# Design review: nanobody swaps against an Alternaria Ecp2 effector domain

The target is an Ecp2 effector protein domain-containing protein from Alternaria, shown here as the modelled chain: MALYTIFFAFTLLSPLTNALPNSLPVLNTITTETWQNLRLDMHMMSIGTGIPGNPPWPEDSKSDSTIDFDVMVPAATELAKWNCQGAMANGTIMERLIDCVRYEEDGEGGLMFGMQKYDGLGERRAELSFSLWLYRNRQDGDLFVSTYSGHTAITANDAKEPTSYLTCLQGKPHDGLRCKIKSYLSVNKELVIEGSAA

The binder is a nanobody, numbered like the target sequentially along its chain, and it starts as: EVQLLESGGGLVQPGGSLRLSCAASGRTISDFILAWFRQAPGKERELVSEIWPSGNKLYADSVKGRFTISRDNSKNTLYLQMNSLKPEDTAVYYCNALEMTLESKTHYWGQGTLVTVSS

Backbone model:
């Protein structure tokens, strides 16, 4: 949603010099790519235990929450493997973009990720209901000069929900939730993100 | 709020070198994705190279091995070193800075600098 606003402003500036009658038609074929997540682990610390009625954790027992995942996303025209990691204050998700690291040293390309609260299933903890956003470098052949981007909603612990990729388990007291994909509370499908230049 | 000013373009013989600079003012651009684009007469604008805040870089196939993108965050400046220039490199070169947030992408553009590679 917000990405189209940026792309719209950029694309409007680009065609001003190309507006001659009967000149080049600018035909954009929106190309989509399927970006496969290979592994996603989270350790979700929060202000509370996440169980209604429990007292909040002692302040000195809290630590940052973390997310760590691997994803296959093209760097230019070649498919590349990336590791993305982030840390978040307790009870939050990050709202800024974080650079990912390509497994191949000195490899080309760029990738960033971000997280956004997902309200499509109603009010939920952001750590258990978020959209994962990815932004990758530009590809040859695009008339627009923006990054490719895509996102998908990720929820937890309800294998009947199409977005419920995470299995999150409560560990020891004050250890928070530990989550991973492709486990017994996860929906039975691959976590993929559709990326496009649009 | 961000203004970009390119310099360093000019006329050069084939095989020669030029260094383009893009000085940014108004705000620090160290967290932006920076890029050089070019547009030759009668052709579509194309990405030449980009550099990410992480330092990761990407080059168009037509310039790999000949061009080097770099940034100097202390000077708020983007560079393009162009070596072994060919007539096909003749174009107006534009500096681009992309500010990304989760919800928006904002592009800032320079006015361009002309590079002509000709005998």
């Amino acid at each position: 949603m917000a990405l189209y606003t940026i792309f719209f402003a950029f694309t409007l500036l680009s065609p001003l010099t190309n507006a001659l009658p009967n000149s080049l038609p600018v035909l954009n074929t929106i190309t989509t790519e399927t970006w496969q997540n290979l592994r996603l682990d989270m350790h979700m610390m929060s202000i509370g235990t996440g169980i209604p009625g429990n007292p909040p954790w002692p302040e000195d027992s809290k630590s940052d929450s973390t997310i760590d995942f691997d994803v296959m996303v093209p760097a230019a025209t070649e498919l590349a493997k990336w590791n993305c990691q982030g840390a978040m204050a307790n009870g939050t998700i990050m709202e800024r973009l974080i650079d990912c690291v390509r497994y191949e040293e000195d490899g080309e390309g760029g990738l960033m990720f971000g997280m956004q609260k997902y309200d499509g299933l109603g009010e939920r903890r952001a750590e258990l209901s978020f959209s994962l956003w990815l932004y990758r470098n530009r590809q040859d052949g695009d008339l627009f000069v923006s990054t490719y981007s895509g996102h998908t909603a990720i929820t937890a612990n309800d294998a009947k929900e199409p977005t419920s990729y995470l299995t999150c388990l409560q560990g020891k007291p004050h250890d928070g939730l530990r989550c991973k994909i492709k486990s017994y509370l996860s929906v039975n499908k691959e976590l993929v993100i559709e990326g496009s230049a649009a | 709020e961000v203004q970009l000013l390119e310099s360093g373009g000019g006329l050069v013989q084939p095989g020669g070198s030029l260094r383009l600079s893009c000085a940014a003012s108004g705000r620090t651009i160290s967290d932006f994705i920076l890029a050089w684009f070019r547009q030759a007469p009668g052709k579509e604008r194309e990405l030449v190279s980009e550099i990410w805040p992480s330092g990761n870089k990407l080059y168009a196939d037509s310039v790999k091995g000949r061009f080097t993108i770099s940034r100097d965050n202390s000077k708020n400046t983007l560079y393009l070193q162009m070596n072994s220039l060919k007539p096909e490199d003749t174009a107006v070169y534009y500096c681009n800075a992309l500010e990304m947030t989760l919800e928006s992408k904002t592009h800032y553009w320079g006015q361009g600098t002309l590079v002509t590679v000709s005998s």

Every structure and effect described here is a model's prediction; none has been tested at the bench.

## H107→N

H107 sits late in CDR3, where it packs against the target's F10 and V145. The swap to asparagine brings a predicted gain, and this design becomes the incumbent. N107 gives up F10 but stays against V145, and its side chain now hydrogen-bonds to V145's backbone. A likely reason is that a compact polar side chain can satisfy exposed backbone here while still fitting beside the valine.

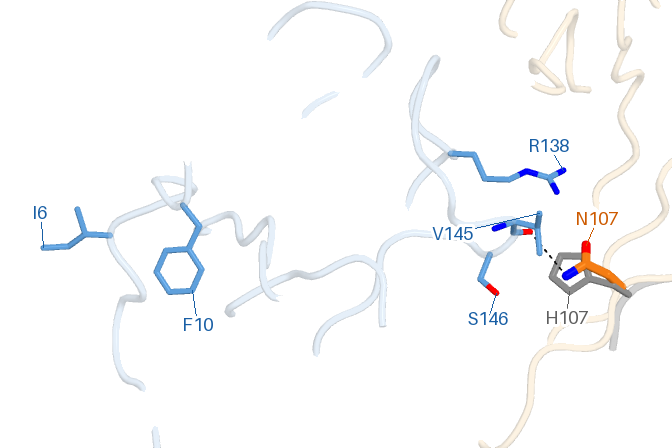
Binder H107→N near the target's F10, V145 and S146, with the old side chain in gray, the new one in orange and target residues in blue. Here and below, any dashes link polar atoms that lie close in one sampled model; the text follows the consensus of the predictions, so the two can differ.

## S54→R/N56→R/N96→T

Two swaps fall in CDR2 and one at the start of CDR3. In the incumbent, S54 packs on the target's D99 and bonds to it through its own backbone, N56's side chain reaches G109's backbone, and N96 hydrogen-bonds to R138. Together the swaps give a large predicted loss, and the incumbent stays. R54 and R56 do find bonds, to D99 and G109, but the binder shifts, T96 loses R138, and the binder's E50 loses its salt bridge to that same arginine. Two bulky arginines may not fit the old placement, though the trio cannot be separated.

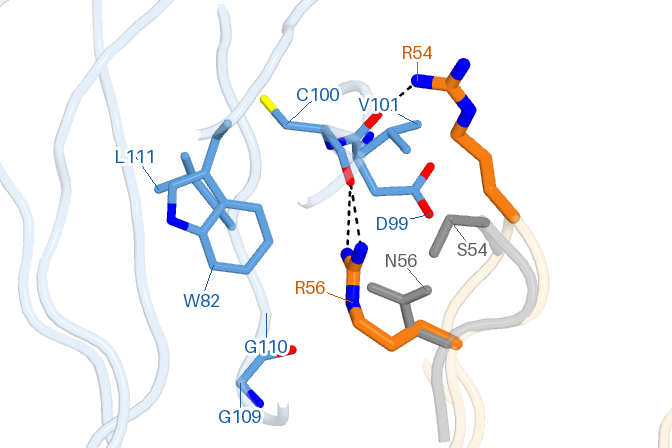
Binder S54→R and N56→R near the target's D99, G109 and G110, with the old binder laid onto the new pose.

## S54→G/N96→D

The same two loops are involved: S54 contacts the target's D99, and N96 hydrogen-bonds to R138. This pair earns a predicted gain and is carried forward as the incumbent. G54 keeps the backbone bond to D99 without the side-chain packing, D96 forms a salt bridge with R138, and the binder's N56 now bonds to C100's backbone. Opposite charges plausibly suit the D96–R138 pairing, but the share owed to each swap is unknown.

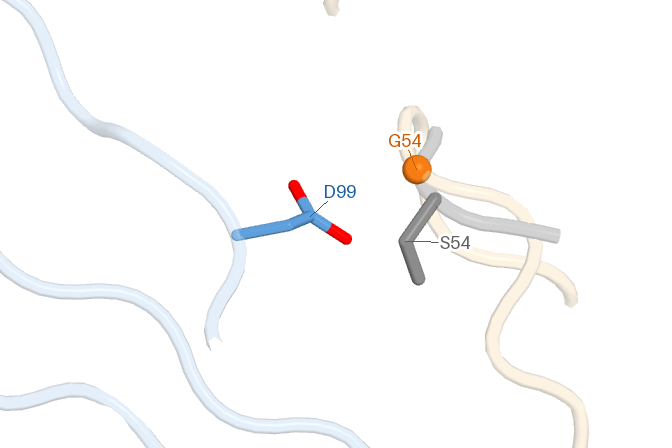
Binder S54→G beside the target's D99.

## N56→G/D96→N/K105→Q

N56 bonds to the backbone of the target's C100, and D96 holds R138 by a salt bridge. K105, in CDR3, packs on Y135 and S146 and hydrogen-bonds to T147 and S149. With all three swapped, there is another predicted gain, and this design takes over as the incumbent. G56 has little contact left, N96 returns to a hydrogen bond with R138, and Q105 keeps its bonds to T147 while losing S149. The binder's L98 now rests on R138. On balance the contacts do not explain the improvement, nor show which swap matters.

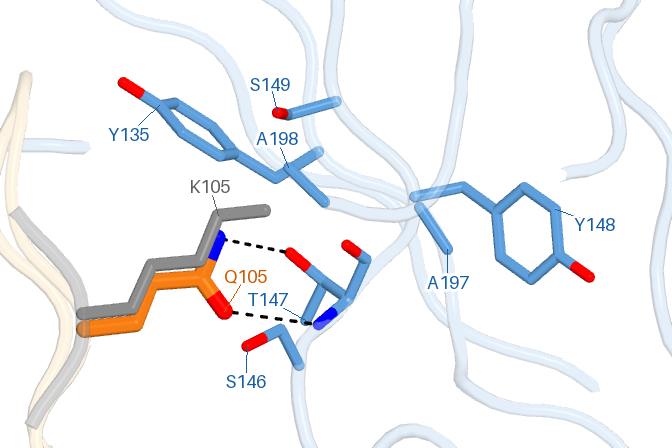
Binder K105→Q near the target's Y135, S146, T147 and S149.

## L98→I/L102→F

Both residues are in CDR3. L98 lies against the target's R138; L102 packs among G114, M115, Q116 and W133, with a backbone bond to Y135. The prediction shows essentially no change, so the incumbent stays. I98 keeps R138 and adds S146, while F102 keeps every L102 contact and spreads onto E95, R96 and L97. The binder's L58 loses A76. The wider contact of an aromatic ring seems to bring no net benefit in this pair.

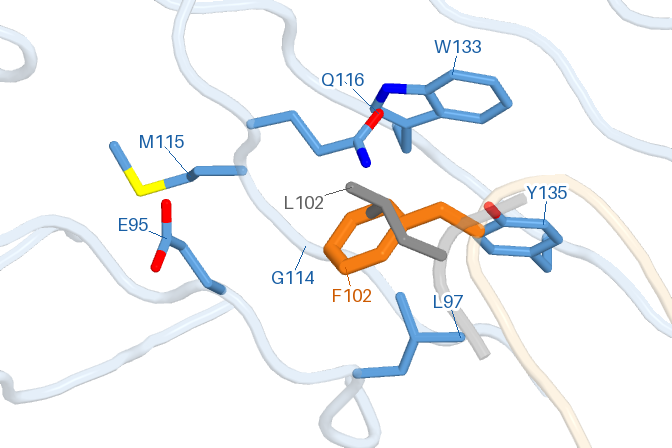
Binder L102→F near the target's L97, G114, M115, Q116 and W133.

## E50→S

E50, at the start of CDR2, packs on the target's N137 and holds R138 through a salt bridge and a hydrogen bond to its backbone. Swapping it for serine costs a great deal: a large predicted loss, with the incumbent kept. S50 makes only slight contact with N137 and V145, and the binder shifts. Serine is short and uncharged, so it probably cannot replace the acid's hold on the arginine.

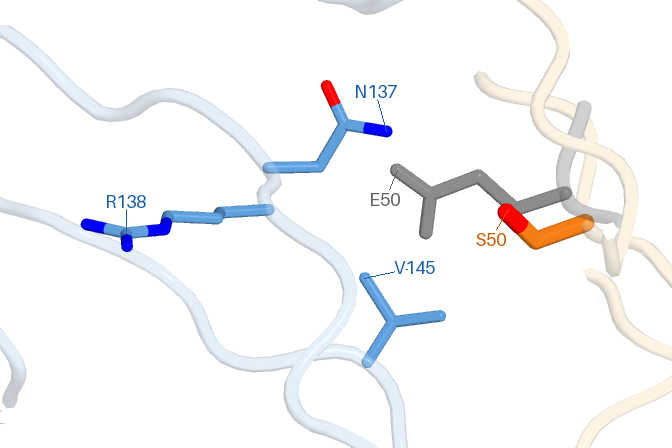
Binder E50→S near the target's N137, R138 and V145.

## W52→D/G54→F/L102→Y

W52, in CDR2, covers the target's G110, L111, M112, R136, N137 and T147. G54 offers a backbone bond to D99, and L102 fills its place among G114, M115, Q116 and W133. The triple swap ends in a large predicted loss, leaving the incumbent in place. The model finds no reliable placement, so there are no new contacts to compare. Trading a broad aromatic side chain for a small charged one is a plausible contributor, but the three effects are entangled.

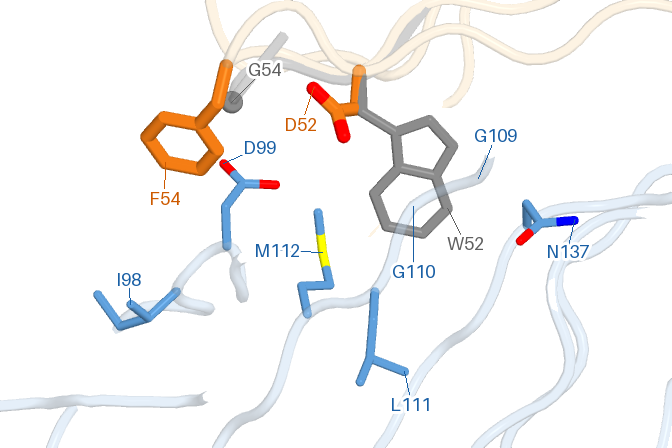
Binder W52→D and G54→F near the target's D99, L111, M112 and N137, with the variant laid onto the earlier design's pose.

## G54→S/E103→P/Q105→E

G54 bonds to the target's D99 through its backbone. In CDR3, E103 hydrogen-bonds to Q116 and packs on W133, while Q105 bonds to T147 and packs on S146 and T147. A large predicted loss follows, and the incumbent remains. Again no dependable placement emerges. Proline's side chain cannot make E103's hydrogen bond, which may contribute, but nothing here isolates it.

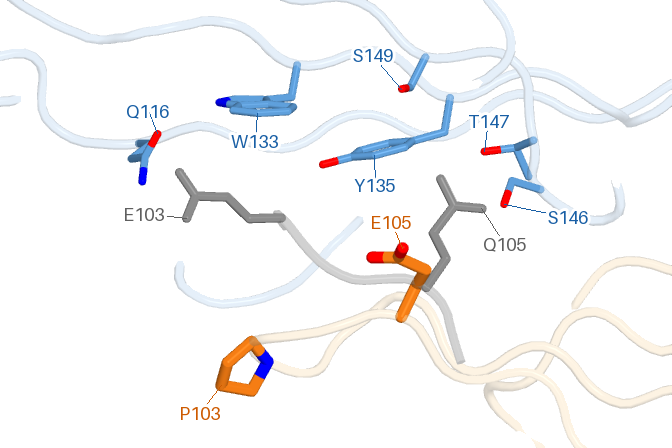
Binder E103→P and Q105→E near the target's Q116, W133, S146 and T147, with the variant laid onto the earlier design's pose.

## L102→F

Here the phenylalanine swap stands alone, at the residue packed among the target's G114, M115, Q116 and W133. Predicted binding is level with the incumbent, which is retained. F102 again keeps the old contacts and adds E95, R96 and L97, but the binder's L98 leaves R138 and E103 loses its bond to Q116. Those losses may offset the ring's extra reach.

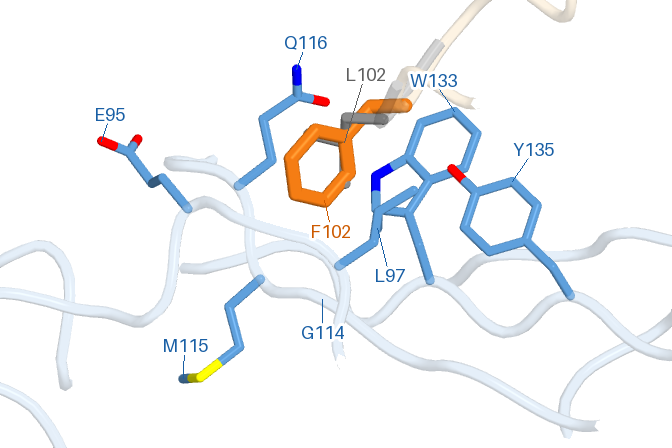
Binder L102→F, as a lone swap, near the target's L97, G114, M115, Q116 and W133.

## K57→R

K57, in CDR2, meets the target through a backbone-to-backbone hydrogen bond with G109. Arginine in its place leaves the prediction about where it was, and the incumbent is unchanged. R57 makes the same backbone bond. Since the side chain has no modelled role at the interface, exchanging one positive residue for another would be expected to matter little.

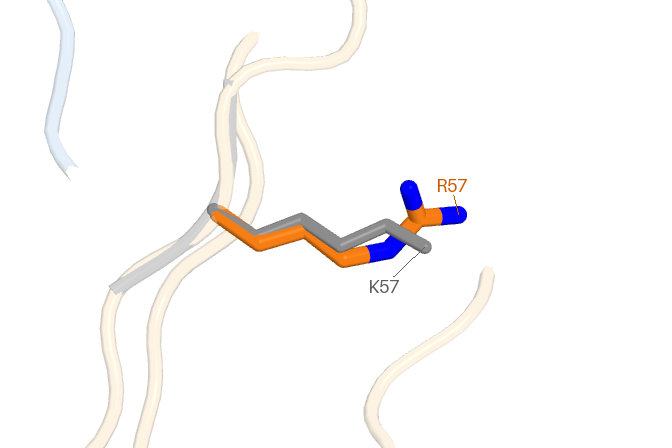
Binder K57→R, with no target residue close enough to be drawn.

## W52→Y/L58→I

W52 spreads over the target's G110, L111, M112, R136, N137 and T147, and L58 packs nearby on A76 and N137. This CDR2 pair takes a large predicted loss; the incumbent holds. Y52 keeps G110 and M112, adds G109 and gains a hydrogen bond to N137, while I58 touches only G109. The binder shifts, and E50 loses R138. Tyrosine's smaller ring may not replace tryptophan's coverage, though L58→I could share the blame.

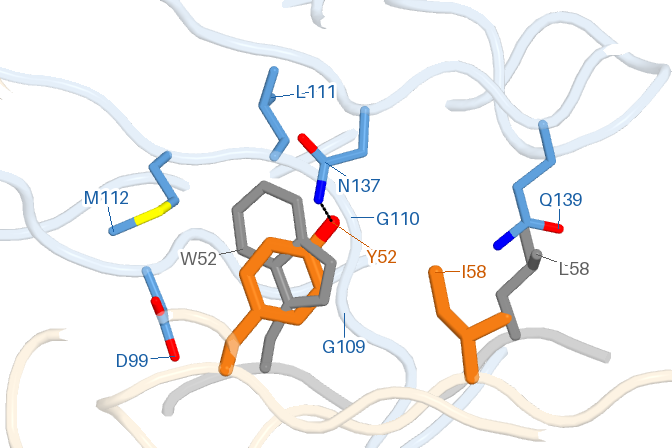
Binder W52→Y and L58→I near the target's G109, G110, M112 and N137.

## E50→D/L58→P

E50 grips the target's R138 and packs on N137; L58 packs on A76 and N137. With both swapped, the prediction falls far below the incumbent, which stays. Neither D50 nor P58 keeps a steady target contact, and K57's backbone bond to G109 is lost too. Aspartate retains the charge but is shorter, so reach may matter, although proline's effect cannot be set aside.

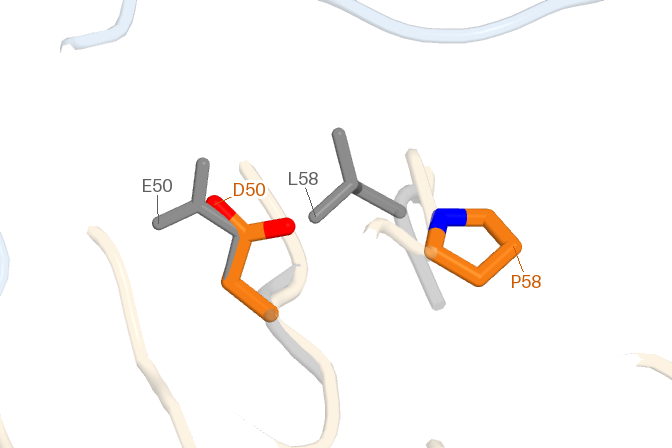
Binder E50→D and L58→P, with the old binder laid onto the new pose and no target residue close enough to be drawn.

## E50→K

This swap reverses the charge at the residue that forms a salt bridge with the target's R138. It yields a large predicted loss, and the incumbent is kept. The model offers no trustworthy placement for K50. Lysine facing arginine would be expected to repel where glutamate attracts.

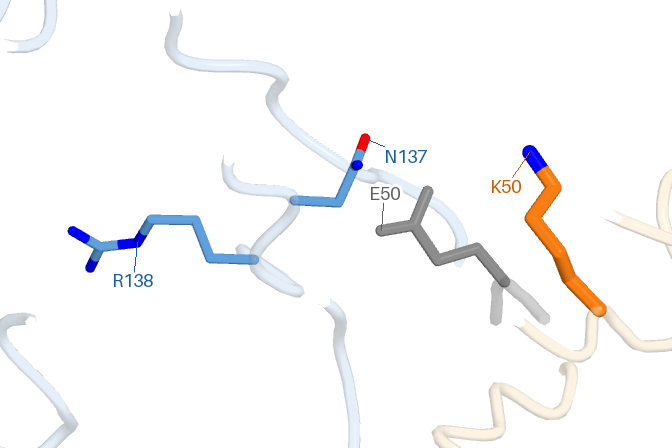
Binder E50→K near the target's N137 and R138.

## W52→F/E103→P

W52 covers the target's strand residues L111, M112 and R136 along with G110, N137 and T147; E103 bonds to Q116 and packs on W133. The outcome is a large predicted loss, so the incumbent carries on. No reliable placement is found. Phenylalanine is aromatic but smaller than tryptophan, and proline lacks E103's acid group; either could be responsible.

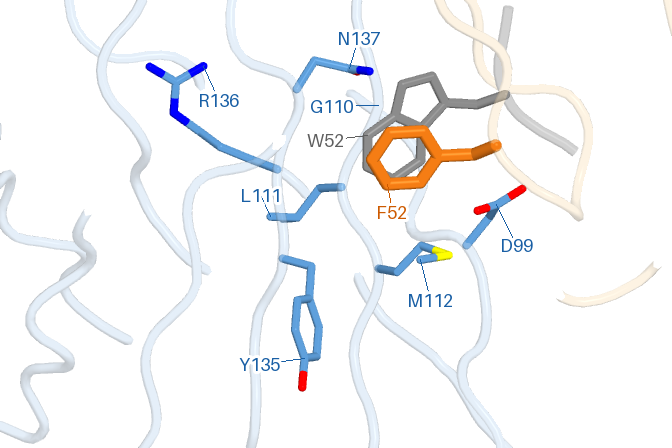
Binder W52→F near the target's G110, L111, M112, R136 and N137.

## G56→M/N107→E

G56 hardly contacts the target's G109, whereas N107 bonds to V145's backbone and packs on its side chain. Swapping both produces a large predicted loss and leaves the incumbent standing. M56 gains packing on G109 and G110, but E107 loses V145 and makes only slight contact with F144. K57's backbone bond to G109 also disappears. The larger, charged glutamate may suit the V145 site poorly, yet methionine's part remains unresolved.

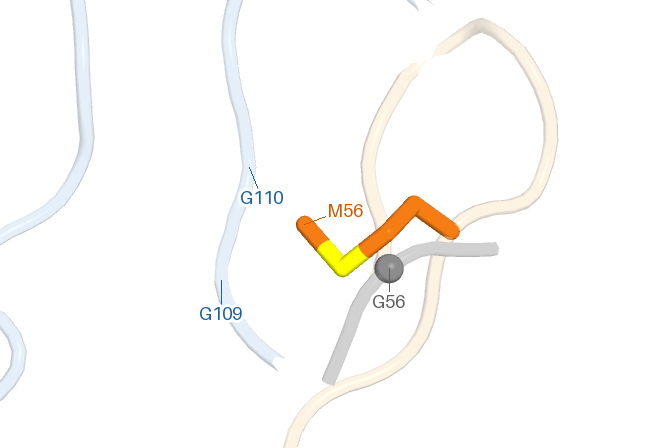
Binder G56→M near the target's G109 and G110.

## E50→R

The glutamate that pairs with the target's R138 is swapped for arginine. The predicted loss is large, and the incumbent is not displaced. The binder adopts a different pose, with R50 hydrogen-bonding to Q139 and packing on Q139 and V145. Like charges would disfavor the original R138 contact, which is consistent with the move.

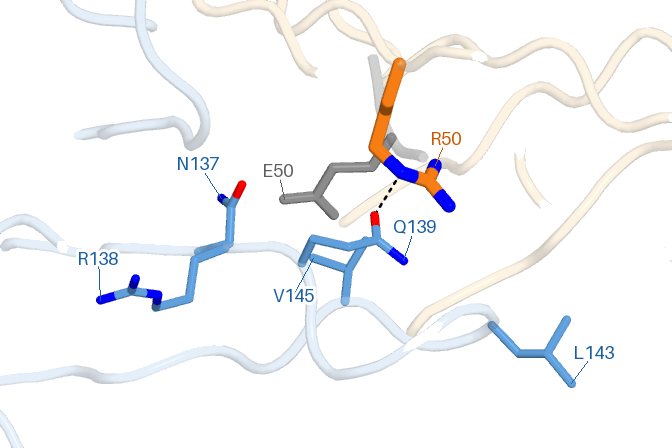
Binder E50→R near the target's N137, R138, Q139 and V145.

## G54→H/N107→Y

G54 uses its backbone to bond the target's D99, and N107 bonds to V145's backbone. This pair gives a predicted loss, smaller than a collapse but plain, and the incumbent stays. H54 adds side-chain contact with D99, and Y107 bonds to the backbones of V145 and S146. Elsewhere, W52 and Q105 lose packing on T147, and L98 leaves R138. The added bulk may disturb these neighbors, though which swap does so is unclear.

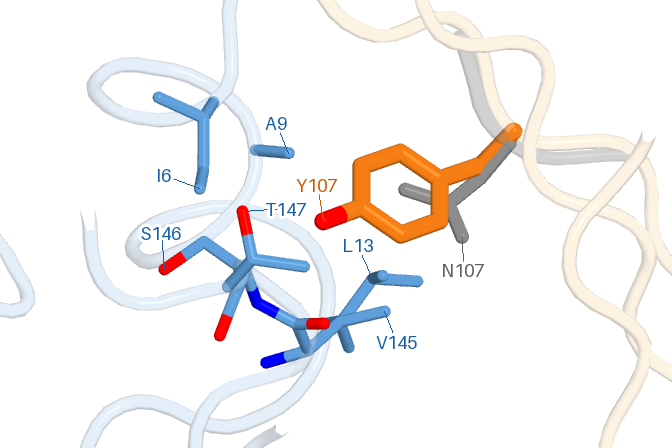
Binder N107→Y near the target's V145, S146 and T147, with the old binder laid onto the new pose.

## W52→Q

W52, packed across the target's G110, L111, M112, R136, N137 and T147, is swapped by itself. A large predicted loss results, and the incumbent is retained. The model gives no reliable placement for Q52. Glutamine is polar and lacks an aromatic ring, so it probably cannot supply the same broad packing.

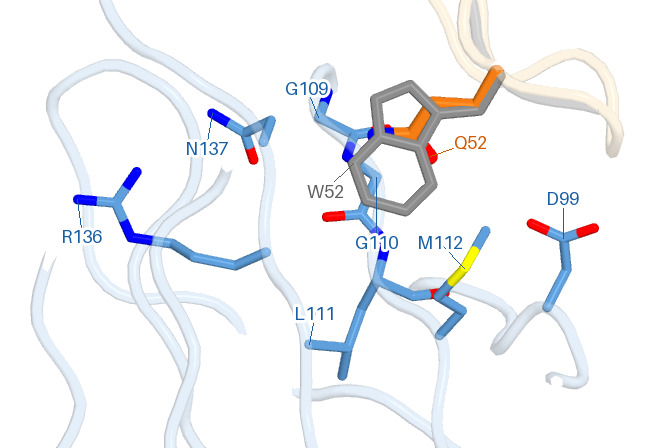
Binder W52→Q near the target's G110, L111, M112, R136 and N137, with the variant laid onto the earlier design's pose.

## The overall best design

The best design is the one reached with N56→G/D96→N/K105→Q. It differs from the start by S54→G, N56→G, K105→Q and H107→N, and its predicted gain over the start is large. Its sequence is: EVQLLESGGGLVQPGGSLRLSCAASGRTISDFILAWFRQAPGKERELVSEIWPGGGKLYADSVKGRFTISRDNSKNTLYLQMNSLKPEDTAVYYCNALEMTLESQTNYWGQGTLVTVSS

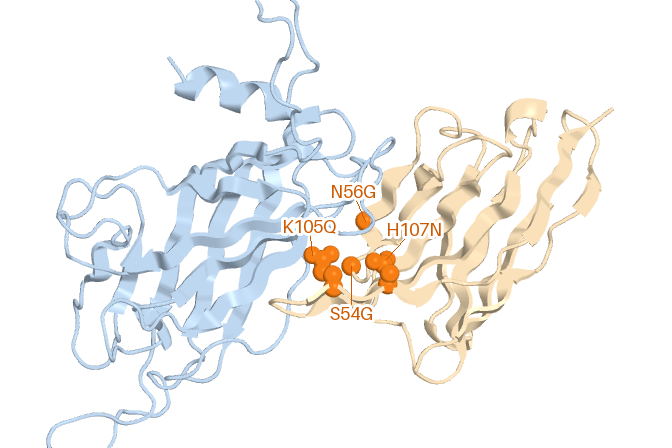
The whole complex, with the target in pale blue, the binder in pale orange and the side chains that differ from the start as orange spheres.

## What this target wants from a binder

The predictions most clearly favor a glutamate at binder position 50, facing the target's R138. Serine, lysine and arginine each bring a large predicted loss on their own; aspartate also fails, but only alongside L58→P. Position 52 favors tryptophan across L111, M112 and their neighbors. Glutamine alone is costly, while tyrosine, phenylalanine and aspartate fail in combinations.

In CDR3, asparagine at 107 is favored over histidine beside V145; glutamate and tyrosine there appear only in losing pairs. Position 102 wants a hydrophobic side chain, with leucine and phenylalanine about equal. At 105, neutral glutamine arrives with a gain and glutamate with a large loss, both in company. Proline at 103 is best avoided, though it too was never tried alone.

Glycine at 54 and 56 appears in the gains, and larger side chains there mostly in losses, so small residues are a sensible but unproven default. Position 96 tolerates asparagine or aspartate near R138, and position 57 accepts lysine or arginine. Above all, the predictions favor preserving the acid at 50 and the broad aromatic at 52 before seeking extra contacts elsewhere: several swaps that add contacts bring no predicted gain.